# Fitting a nanobody to the surface of YxlF

A protein surface that mixes oily side chains with charged and polar groups poses a double problem: a binder must cover the former without stranding the latter away from water or a partner. The site considered here, on the putative ABC transporter ATP-binding protein YxlF from Bacillota, presented aromatic and aliphatic residues alongside a lysine and accessible backbone.

Target sequence (possibly one domain of the protein): MYIKNIIHNYPEFRLNIKDINLENNRIIGLIGENGAGKTTLMNILSGLQNANELFNCEESDSDNILYVPSNIEPFDYMSVMEFVDIIRKYSKSKKSNSEILQDLELEDKKDTMVNSLSQGMKKKLTLINVFLYDYSLVILDEPFNSVDVKYIYQLKKMLIELKKRTTILISSHILDTLNDICDNFVYLKNGEVIKTFSNNHDITVLERELFD

Starting nanobody: EVQLVESGGGVVQPGGSLRLSCAASGFTDDDSIEYWYRQAAGIERELIASIDDDGDTYYVDSVKGRFTISRDNSENTMYLQMNSLRAEDTGLYYCARLVLVYGRTGGPYVILELYWGQGTLVTVSS

A model of the two together, with the target as the first chain:
């Protein structure tokens, strides 16, 4: 997917995005301060919000986009297996419940109520769709927030495997994690793309690109 | 504004019947699953029945054969017909709606949103 131009206007803020290559089989870090336009861009790309002036992207009719917002939670009043059954039904997946639970590393929790899972396990459930359907683009908004180090490690491994078959656009303020997994970055400021650059896997270089 | 409003609760003798209604307003025509939950004193809410967009139903064993979930799309209302009521059926009955939101390109399911009603009280006593 290639973003030629997206323009969206608010009374005191203008989103004006130009020339972002969402290259296949990449993890792309979307970086910027709060208010830089990251959430607006993610909402427009996913279709939760329409650009009110211009939406000009090169995409195919077969492109499917998953958006996982920062505040998503699984439904608490059912077992893990019941939750998997619901999502599998609506995804039209041909995978078995056993395969899906194995993908999520939750096989031993299948009969456990969702509300008794750890936060890290609940976060794994929110990513279930990634294993049930082939998306051309997966957008993750702050997926590392409020979870322990074990979940962060597991999610990083899952994203590295996922990028073999899809493009991932990920936002996080945890720069060490972005430095570990991203192939390149898009730096957003005041509604504009300030730069795009490759990841050197050197946190000092990344910090210099953002703060200098 | 979206709302779910339950009605039809009351006091009934054992073996009696009640019909609960759940009126929905303000919802879009997104795919959804509709539920009845019940909460007895001192217990967490428990799922008792569900119905999906295709009309497929589910019942927990304790109500199977006695309760029937149904939907009238023209009235945007879900029902729970409760027959052969028992003392253990006493509780606060909630309807709930799980809404599935799809992405821009019509790919499967993007977001689950859960909405609850306020509850209607059912008391089964002699």
């Amino acid at each position: 997917m290639y973003i030629k131009n997206i323009i969206h206007n608010y009374p005191e803020f203008r989103l004006n995005i130009k020339d972002i290559n969402l290259e296949n089989n990449r993890i792309i870090g979307l970086i910027g301060e709060n208010g830089a336009g990251k959430t607006t861009l993610m909402n427009i790309l996913s279709g939760l919000q329409n650009a009110n002036e211009l939406f000009n992207c090169e995409e195919s009719d077969s492109d499917n986009i998953l958006y996982v917002p920062s505040n998503i939670e699984p439904f608490d009043y059912m077992s893990v297996m019941e939750f998997v059954d619901i999502i599998r039904k609506y995804s039209k997946s041909k995978k078995s419940n056993s395969e899906i639970l194995q993908d999520l590393e939750l096989e031993d929790k299948k009969d456990t109520m969702v509300n008794s899972l750890s936060q890290g396990m609940k976060k794994k459930l929110t990513l279930i769709n990634v294993f049930l359907y082939d998306y051309s683009l997966v957008i993750l908004d702050e997926p590392f927030n409020s979870v322990d180090v074990k979940y962060i490690y597991q999610l990083k491994k899952m994203l590295i495997e996922l990028k073999k078959r899809t493009t991932i656009l990920i936002s996080s303020h945890i720069l060490d994690t972005l430095n570990d997994i991203c192939d390149n970055f898009v730096y957003l400021k005041n509604g504009e793309v300030i730069k795009t650059f490759s990841n050197n896997h050197d946190i000092t270089v990344l910090e210099r690109e953002l703060f200098d | 504004e979206v709302q779910l409003v339950e009605s039809g609760g009351g006091v009934v003798q054992p073996g009696g019947s009640l019909r609960l209604s759940c009126a929905a307003s303000g919802f879009t025509d997104d795919d959804s699953i509709e539920y009845w939950y019940r909460q007895a004193a001192g217990i967490e809410r428990e799922l008792i029945a569900s119905i999906d967009d295709d009309g497929d139903t589910y019942y927990v064993d304790s109500v199977k054969g006695r309760f029937t979930i149904s939907r009238d799309n023209s009235e945007n209302t879900m029902y729970l017909q409760m027959n052969s009521l028992r003392a253990e059926d006493t509780g606060l009955y909630y309807c709930a709606r799980l809404v599935l939101v799809y992405g821009r390109t019509g790919g499967p399911y993007v977001i689950l949103e859960l909405y609850w009603g306020q509850g209607t009280l059912v008391t089964v006593s002699s």

All structures and binding effects were computed, not measured, and reflect how a predictive model judged the interface. Residues are numbered sequentially along each chain, without antibody conventions. Each step introduced a mutation into the template, the best design up to that point, and was compared with it.

## CDR3 and the surface around target Tyr90 and Asn129

In step 1, Leu100Val in CDR3 ranked better and became the template. Both leucine and valine lay against target Tyr90, but the mutant added contacts elsewhere: binder Asp53 formed a salt bridge with target Lys89, and binder Val110 reached Tyr90. The shorter side chain may have let its neighbours settle against this helix.

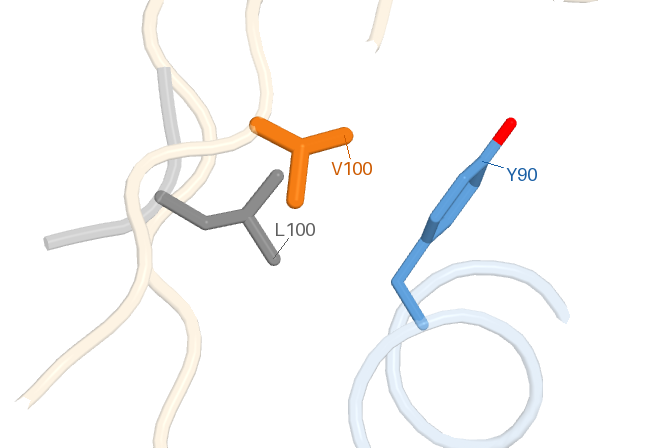
Leu100Val beside target Tyr90, with the old side chain in gray, the new one in orange and target residues in blue. Throughout, dashed lines are the polar contacts of just the one model drawn; some don't hold up in repeat predictions, and the text doesn't count them.

Step 2, Tyr109Phe, left the ranking about the same and was not kept. Phenylalanine retained the tyrosine's packing against target Leu66 and Asn129 and also met Tyr67, suggesting that the hydroxyl contributed little.

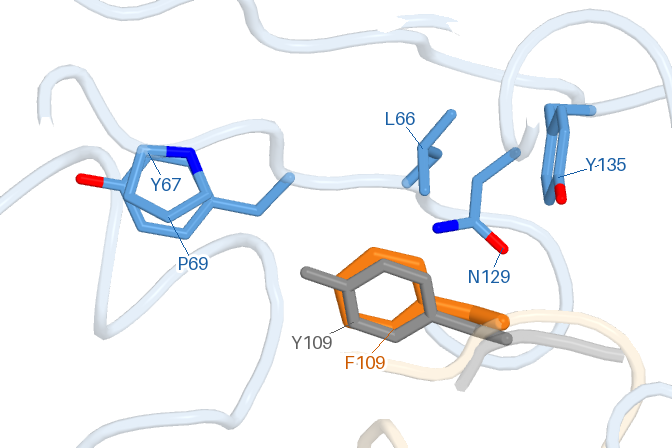
Tyr109Phe among target Leu66, Tyr67 and Asn129.

For Val110Tyr, in step 3, the predicted effect was negative. Valine had rested against target Tyr90 and Ser91, its backbone hydrogen-bonded to Asn129. Tyrosine instead contacted target Ile72, Ile87 and Asn129 and bonded to the backbone of Thr126, while binder Tyr109 picked up target Leu48. The large ring probably could not occupy the valine's place, and its new contacts apparently did not repay those surrendered.

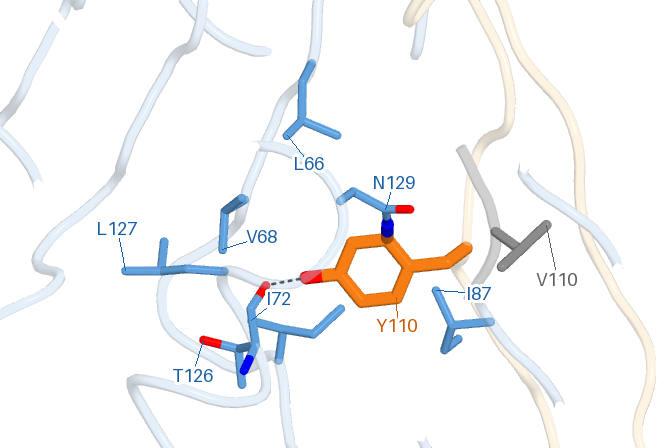
Val110Tyr with target Ile72, Ile87, Thr126 and Asn129.

Step 4 introduced Tyr109Val, with a neutral predicted effect, so the template kept tyrosine. The residue exchanged its contacts with target Leu66 and Asn129 for packing against Tyr90, which may have offset the removal of the ring.

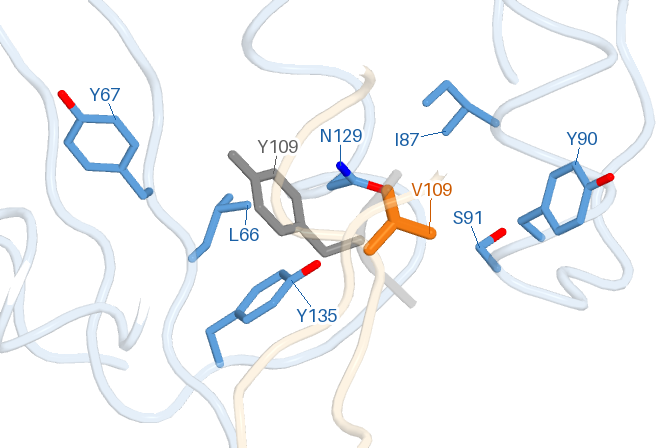
Tyr109Val with target Leu66, Tyr90 and Asn129.

## The edges of the site

Asp31Val in CDR1, step 5, made no appreciable difference to the ranking and was set aside. Aspartate had only grazed target Tyr90, whereas valine packed against it. A nonpolar group suits an aromatic ring, but the closer contact brought no predicted advantage.

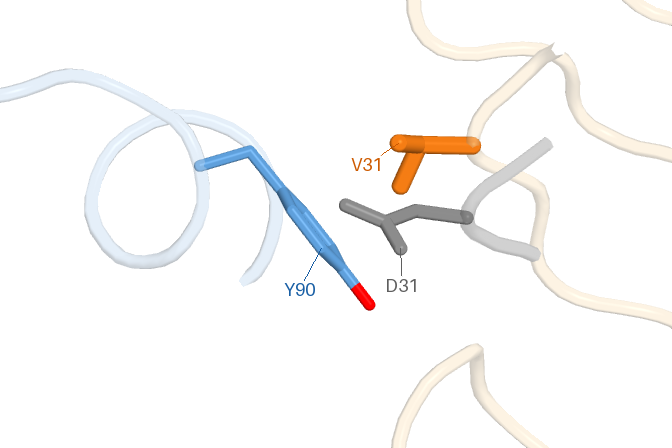
Asp31Val next to target Tyr90.

In step 6, Arg104Lys in CDR3 ranked level with the template, which stayed unchanged. Both cationic side chains leaned on target Gly47. The arginine's salt bridge to target Glu59 in the starting design was already absent from the template, so there was probably little specific chemistry to preserve.

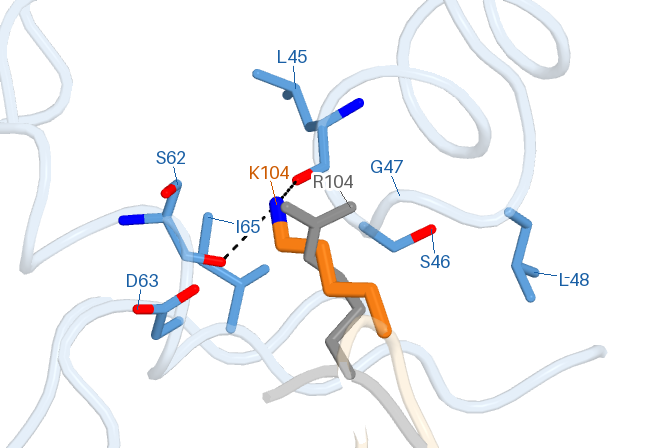
Arg104Lys near target Ser46, Gly47 and Leu48.

## The helix from target Phe83 to Tyr90

Step 7, Leu112Ile in CDR3, gave neither a predicted gain nor a loss. Leucine had contacted target Phe83, Ile86 and Ile87; isoleucine, which branches closer to the backbone, met Phe75 and Phe83. The isomers seemed to cover different parts of one hydrophobic patch comparably well.

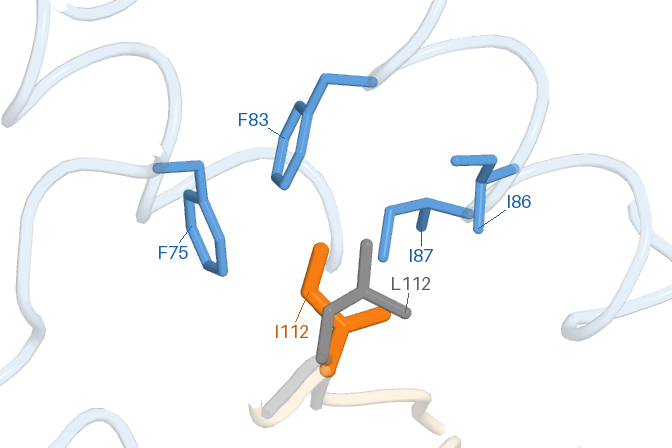
Leu112Ile among target Phe75, Phe83, Ile86 and Ile87.

Leu112Phe, in step 8, also ranked about the same, and leucine remained in the template. The ring kept target Ile86 and Ile87 but gave up Phe83. The patch thus appeared to accept several nonpolar shapes.

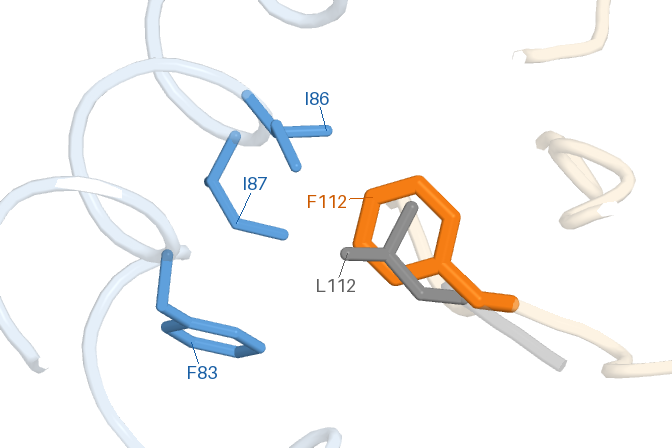
Leu112Phe with target Phe83, Ile86 and Ile87.

In step 9, Asp53Phe in CDR2 produced a large predicted loss. Aspartate had formed a salt bridge with target Lys89 and both hydrogen-bonded to and packed against Tyr90. Phenylalanine preserved only the packing, and the backbone hydrogen bond from binder Val110 to target Asn129 also disappeared. A hydrocarbon ring cannot replace a carboxylate's polar interactions, and its bulk may have disturbed the seating of CDR3 as well.

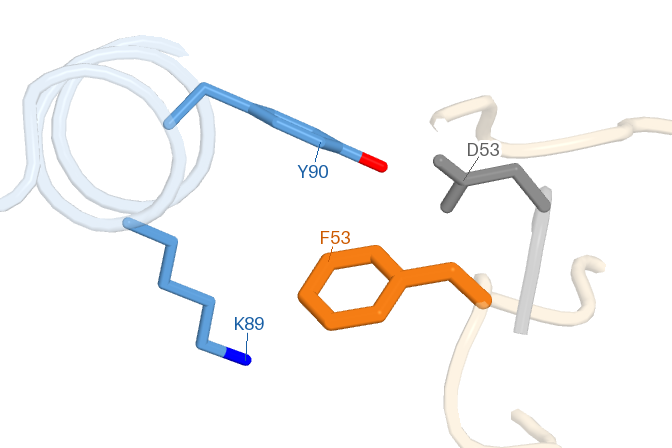
Asp53Phe beside target Lys89 and Tyr90.

## CDR3 near target Gly47 and Ile87

Step 10, Arg104Asp, was neutral in the ranking and was not carried forward. Where arginine had rested on target Gly47, the shorter aspartate hardly reached it. Tolerance of a charge reversal suggested that electrostatics mattered little at this position.

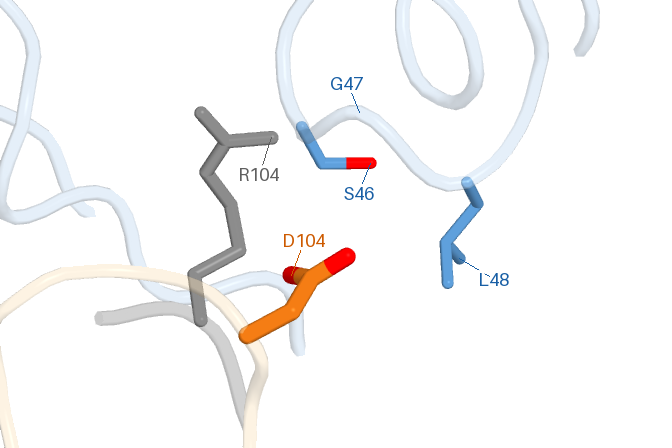
Arg104Asp near target Ser46, Gly47 and Leu48.

The Leu112Tyr variant of step 11 was predicted to bind worse. Tyrosine kept target Ile87 but traded Phe83 and Ile86 for Ile72 and Phe75. Binder Val110 meanwhile lost both its contact with target Tyr90 and its backbone bond to Asn129. Since phenylalanine had been tolerated, the hydroxyl was the likely cause: a polar group is costly to bury among hydrocarbons and may have forced the ring elsewhere.

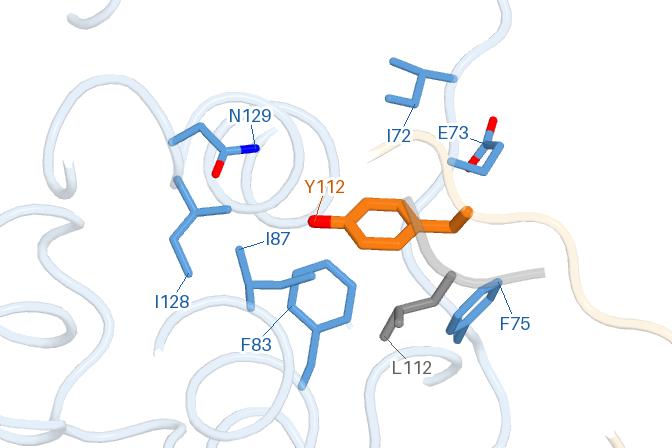
Leu112Tyr among target Ile72, Phe75, Phe83 and Ile87.

With Arg104Phe, in step 12, the ranking held roughly steady and the template stood. In place of arginine's packing against target Gly47, the ring merely brushed Ser46, Gly47 and Leu48. Basic, acidic and aromatic replacements had now behaved alike, as expected of a peripheral side chain.

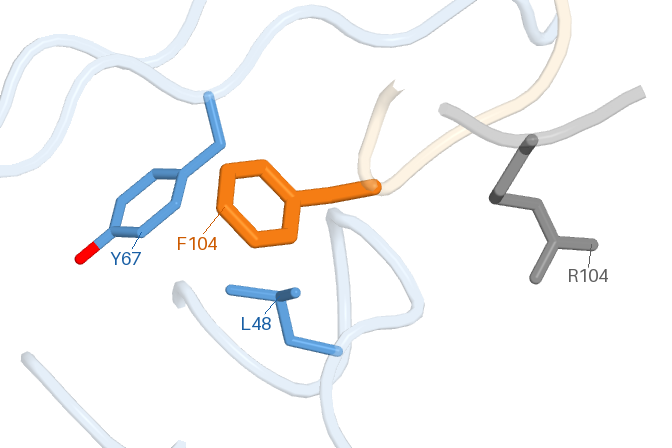
Arg104Phe with target Leu48 and Tyr67, the old binder superimposed on the new pose.

Step 13, Ile111Gly, brought a predicted gain and joined Leu100Val in the template. Isoleucine had made no consistent contact with the target, and glycine only skimmed Ile87, so direct contacts did not explain the result. Elsewhere, binder Thr105 gained a hydrogen bond to the backbone of target Ile65, and binder Val110 gained packing against target Tyr133. Glycine permits backbone angles that a branched residue resists, and this freedom, or simply the removal of bulk, may have improved the loop's fit.

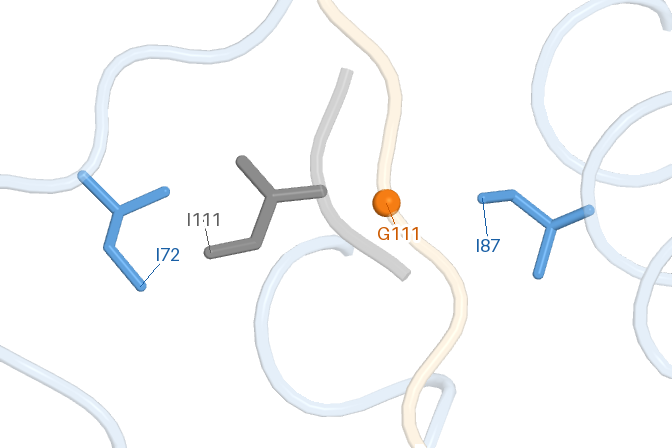
Ile111Gly near target Ile72 and Ile87.

## The contacts at target Lys89 and Leu66

In step 14, Asp52Glu in CDR2 ranked on a par with the new template and was not adopted. Either acid formed a salt bridge with target Lys89, whose flexible side chain presumably accommodated the extra methylene group.

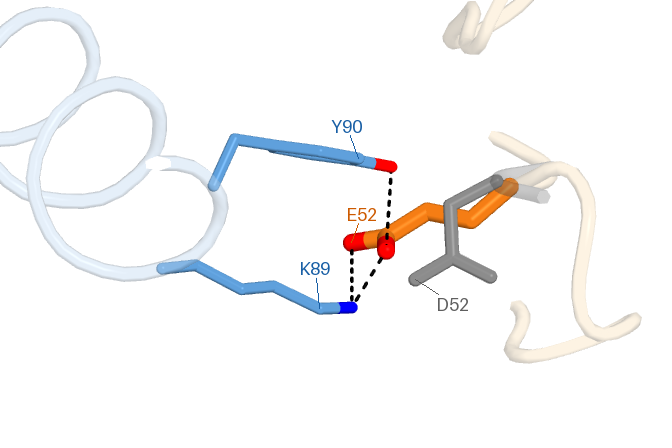
Asp52Glu beside target Lys89 and Tyr90.

Step 15 repeated Tyr109Val, now in the presence of Gly111, and it ranked far worse. The binder shifted on the target, and residue 109 exchanged packing against target Leu66 and Asn129 for Ile87, Tyr90 and Ser91, with backbone hydrogen bonds to Ser91 and Asn129. Binder Arg104 gained contact with target Ser62, but binder Thr105 lost its bond to target Ile65, and binder Pro108 lost both its packing against target Tyr133 and its backbone bond to Tyr135.

The same mutation had been neutral in step 4, when the template differed only at position 111. A plausible reading is that the more flexible loop depended on the tyrosine to hold it in register.

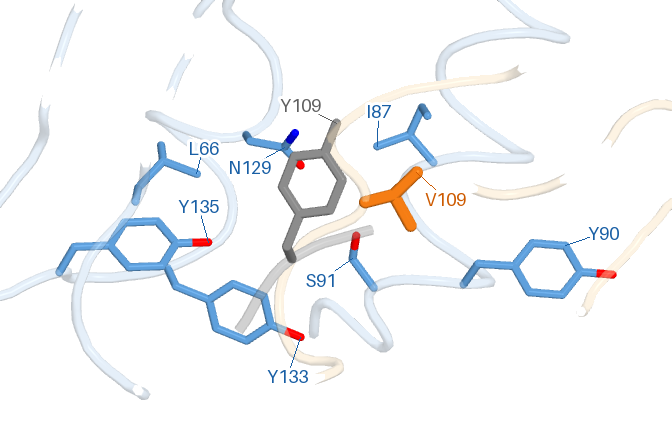
Tyr109Val with target Leu66, Ile87, Tyr90, Ser91 and Asn129.

## The interface as a whole

The best design was Leu100Val/Ile111Gly, which ranked far better than the starting nanobody, although its interface was predicted with only moderate confidence.

Final sequence: EVQLVESGGGVVQPGGSLRLSCAASGFTDDDSIEYWYRQAAGIERELIASIDDDGDTYYVDSVKGRFTISRDNSENTMYLQMNSLRAEDTGLYYCARLVVVYGRTGGPYVGLELYWGQGTLVTVSS

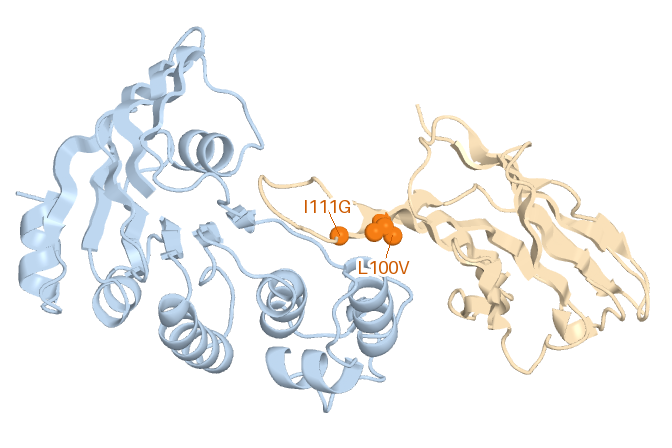
The final complex, with the target in pale blue, the binder in pale orange and the Leu100Val/Ile111Gly positions as orange spheres.

In this model, much of the interface was carried by nonpolar packing. Binder Ile33, Leu98 and Leu112 together covered the patch formed by target Phe75, Phe83, Ile86 and Ile87. Binder Asp31, Val100, Tyr102 and Val110 surrounded target Tyr90, while framework Tyr37, Arg45 and Trp116 met target Tyr77. CDR3 also made hydrogen bonds involving backbone groups, joining Thr105 and Gly107 to target Ile65, Gly106 to target Ser46, Pro108 to target Tyr135 and Val110 to target Asn129. Many of these binder positions were never varied, so their roles rested on the model alone.

The predictions favored compact valines at binder positions 100 and 110, glycine at 111, and a fully nonpolar leucine, isoleucine or phenylalanine at 112. With Gly111 present, they favored keeping tyrosine at 109. They also supported acidic residues near target Lys89: either acid at 52, the unvaried Asp54, and aspartate over phenylalanine at 53, although Asp53 was not among the final model's contacts. Positions 31 and 104 were indifferent to the replacements tried.

The choices to avoid were tyrosine at 110 or 112, phenylalanine at 53, and valine at 109 together with glycine at 111. Each of these predicted losses came with the disappearance of a hydrogen bond from the CDR3 backbone, suggesting that a side chain suited this target only so long as it left that loop seated.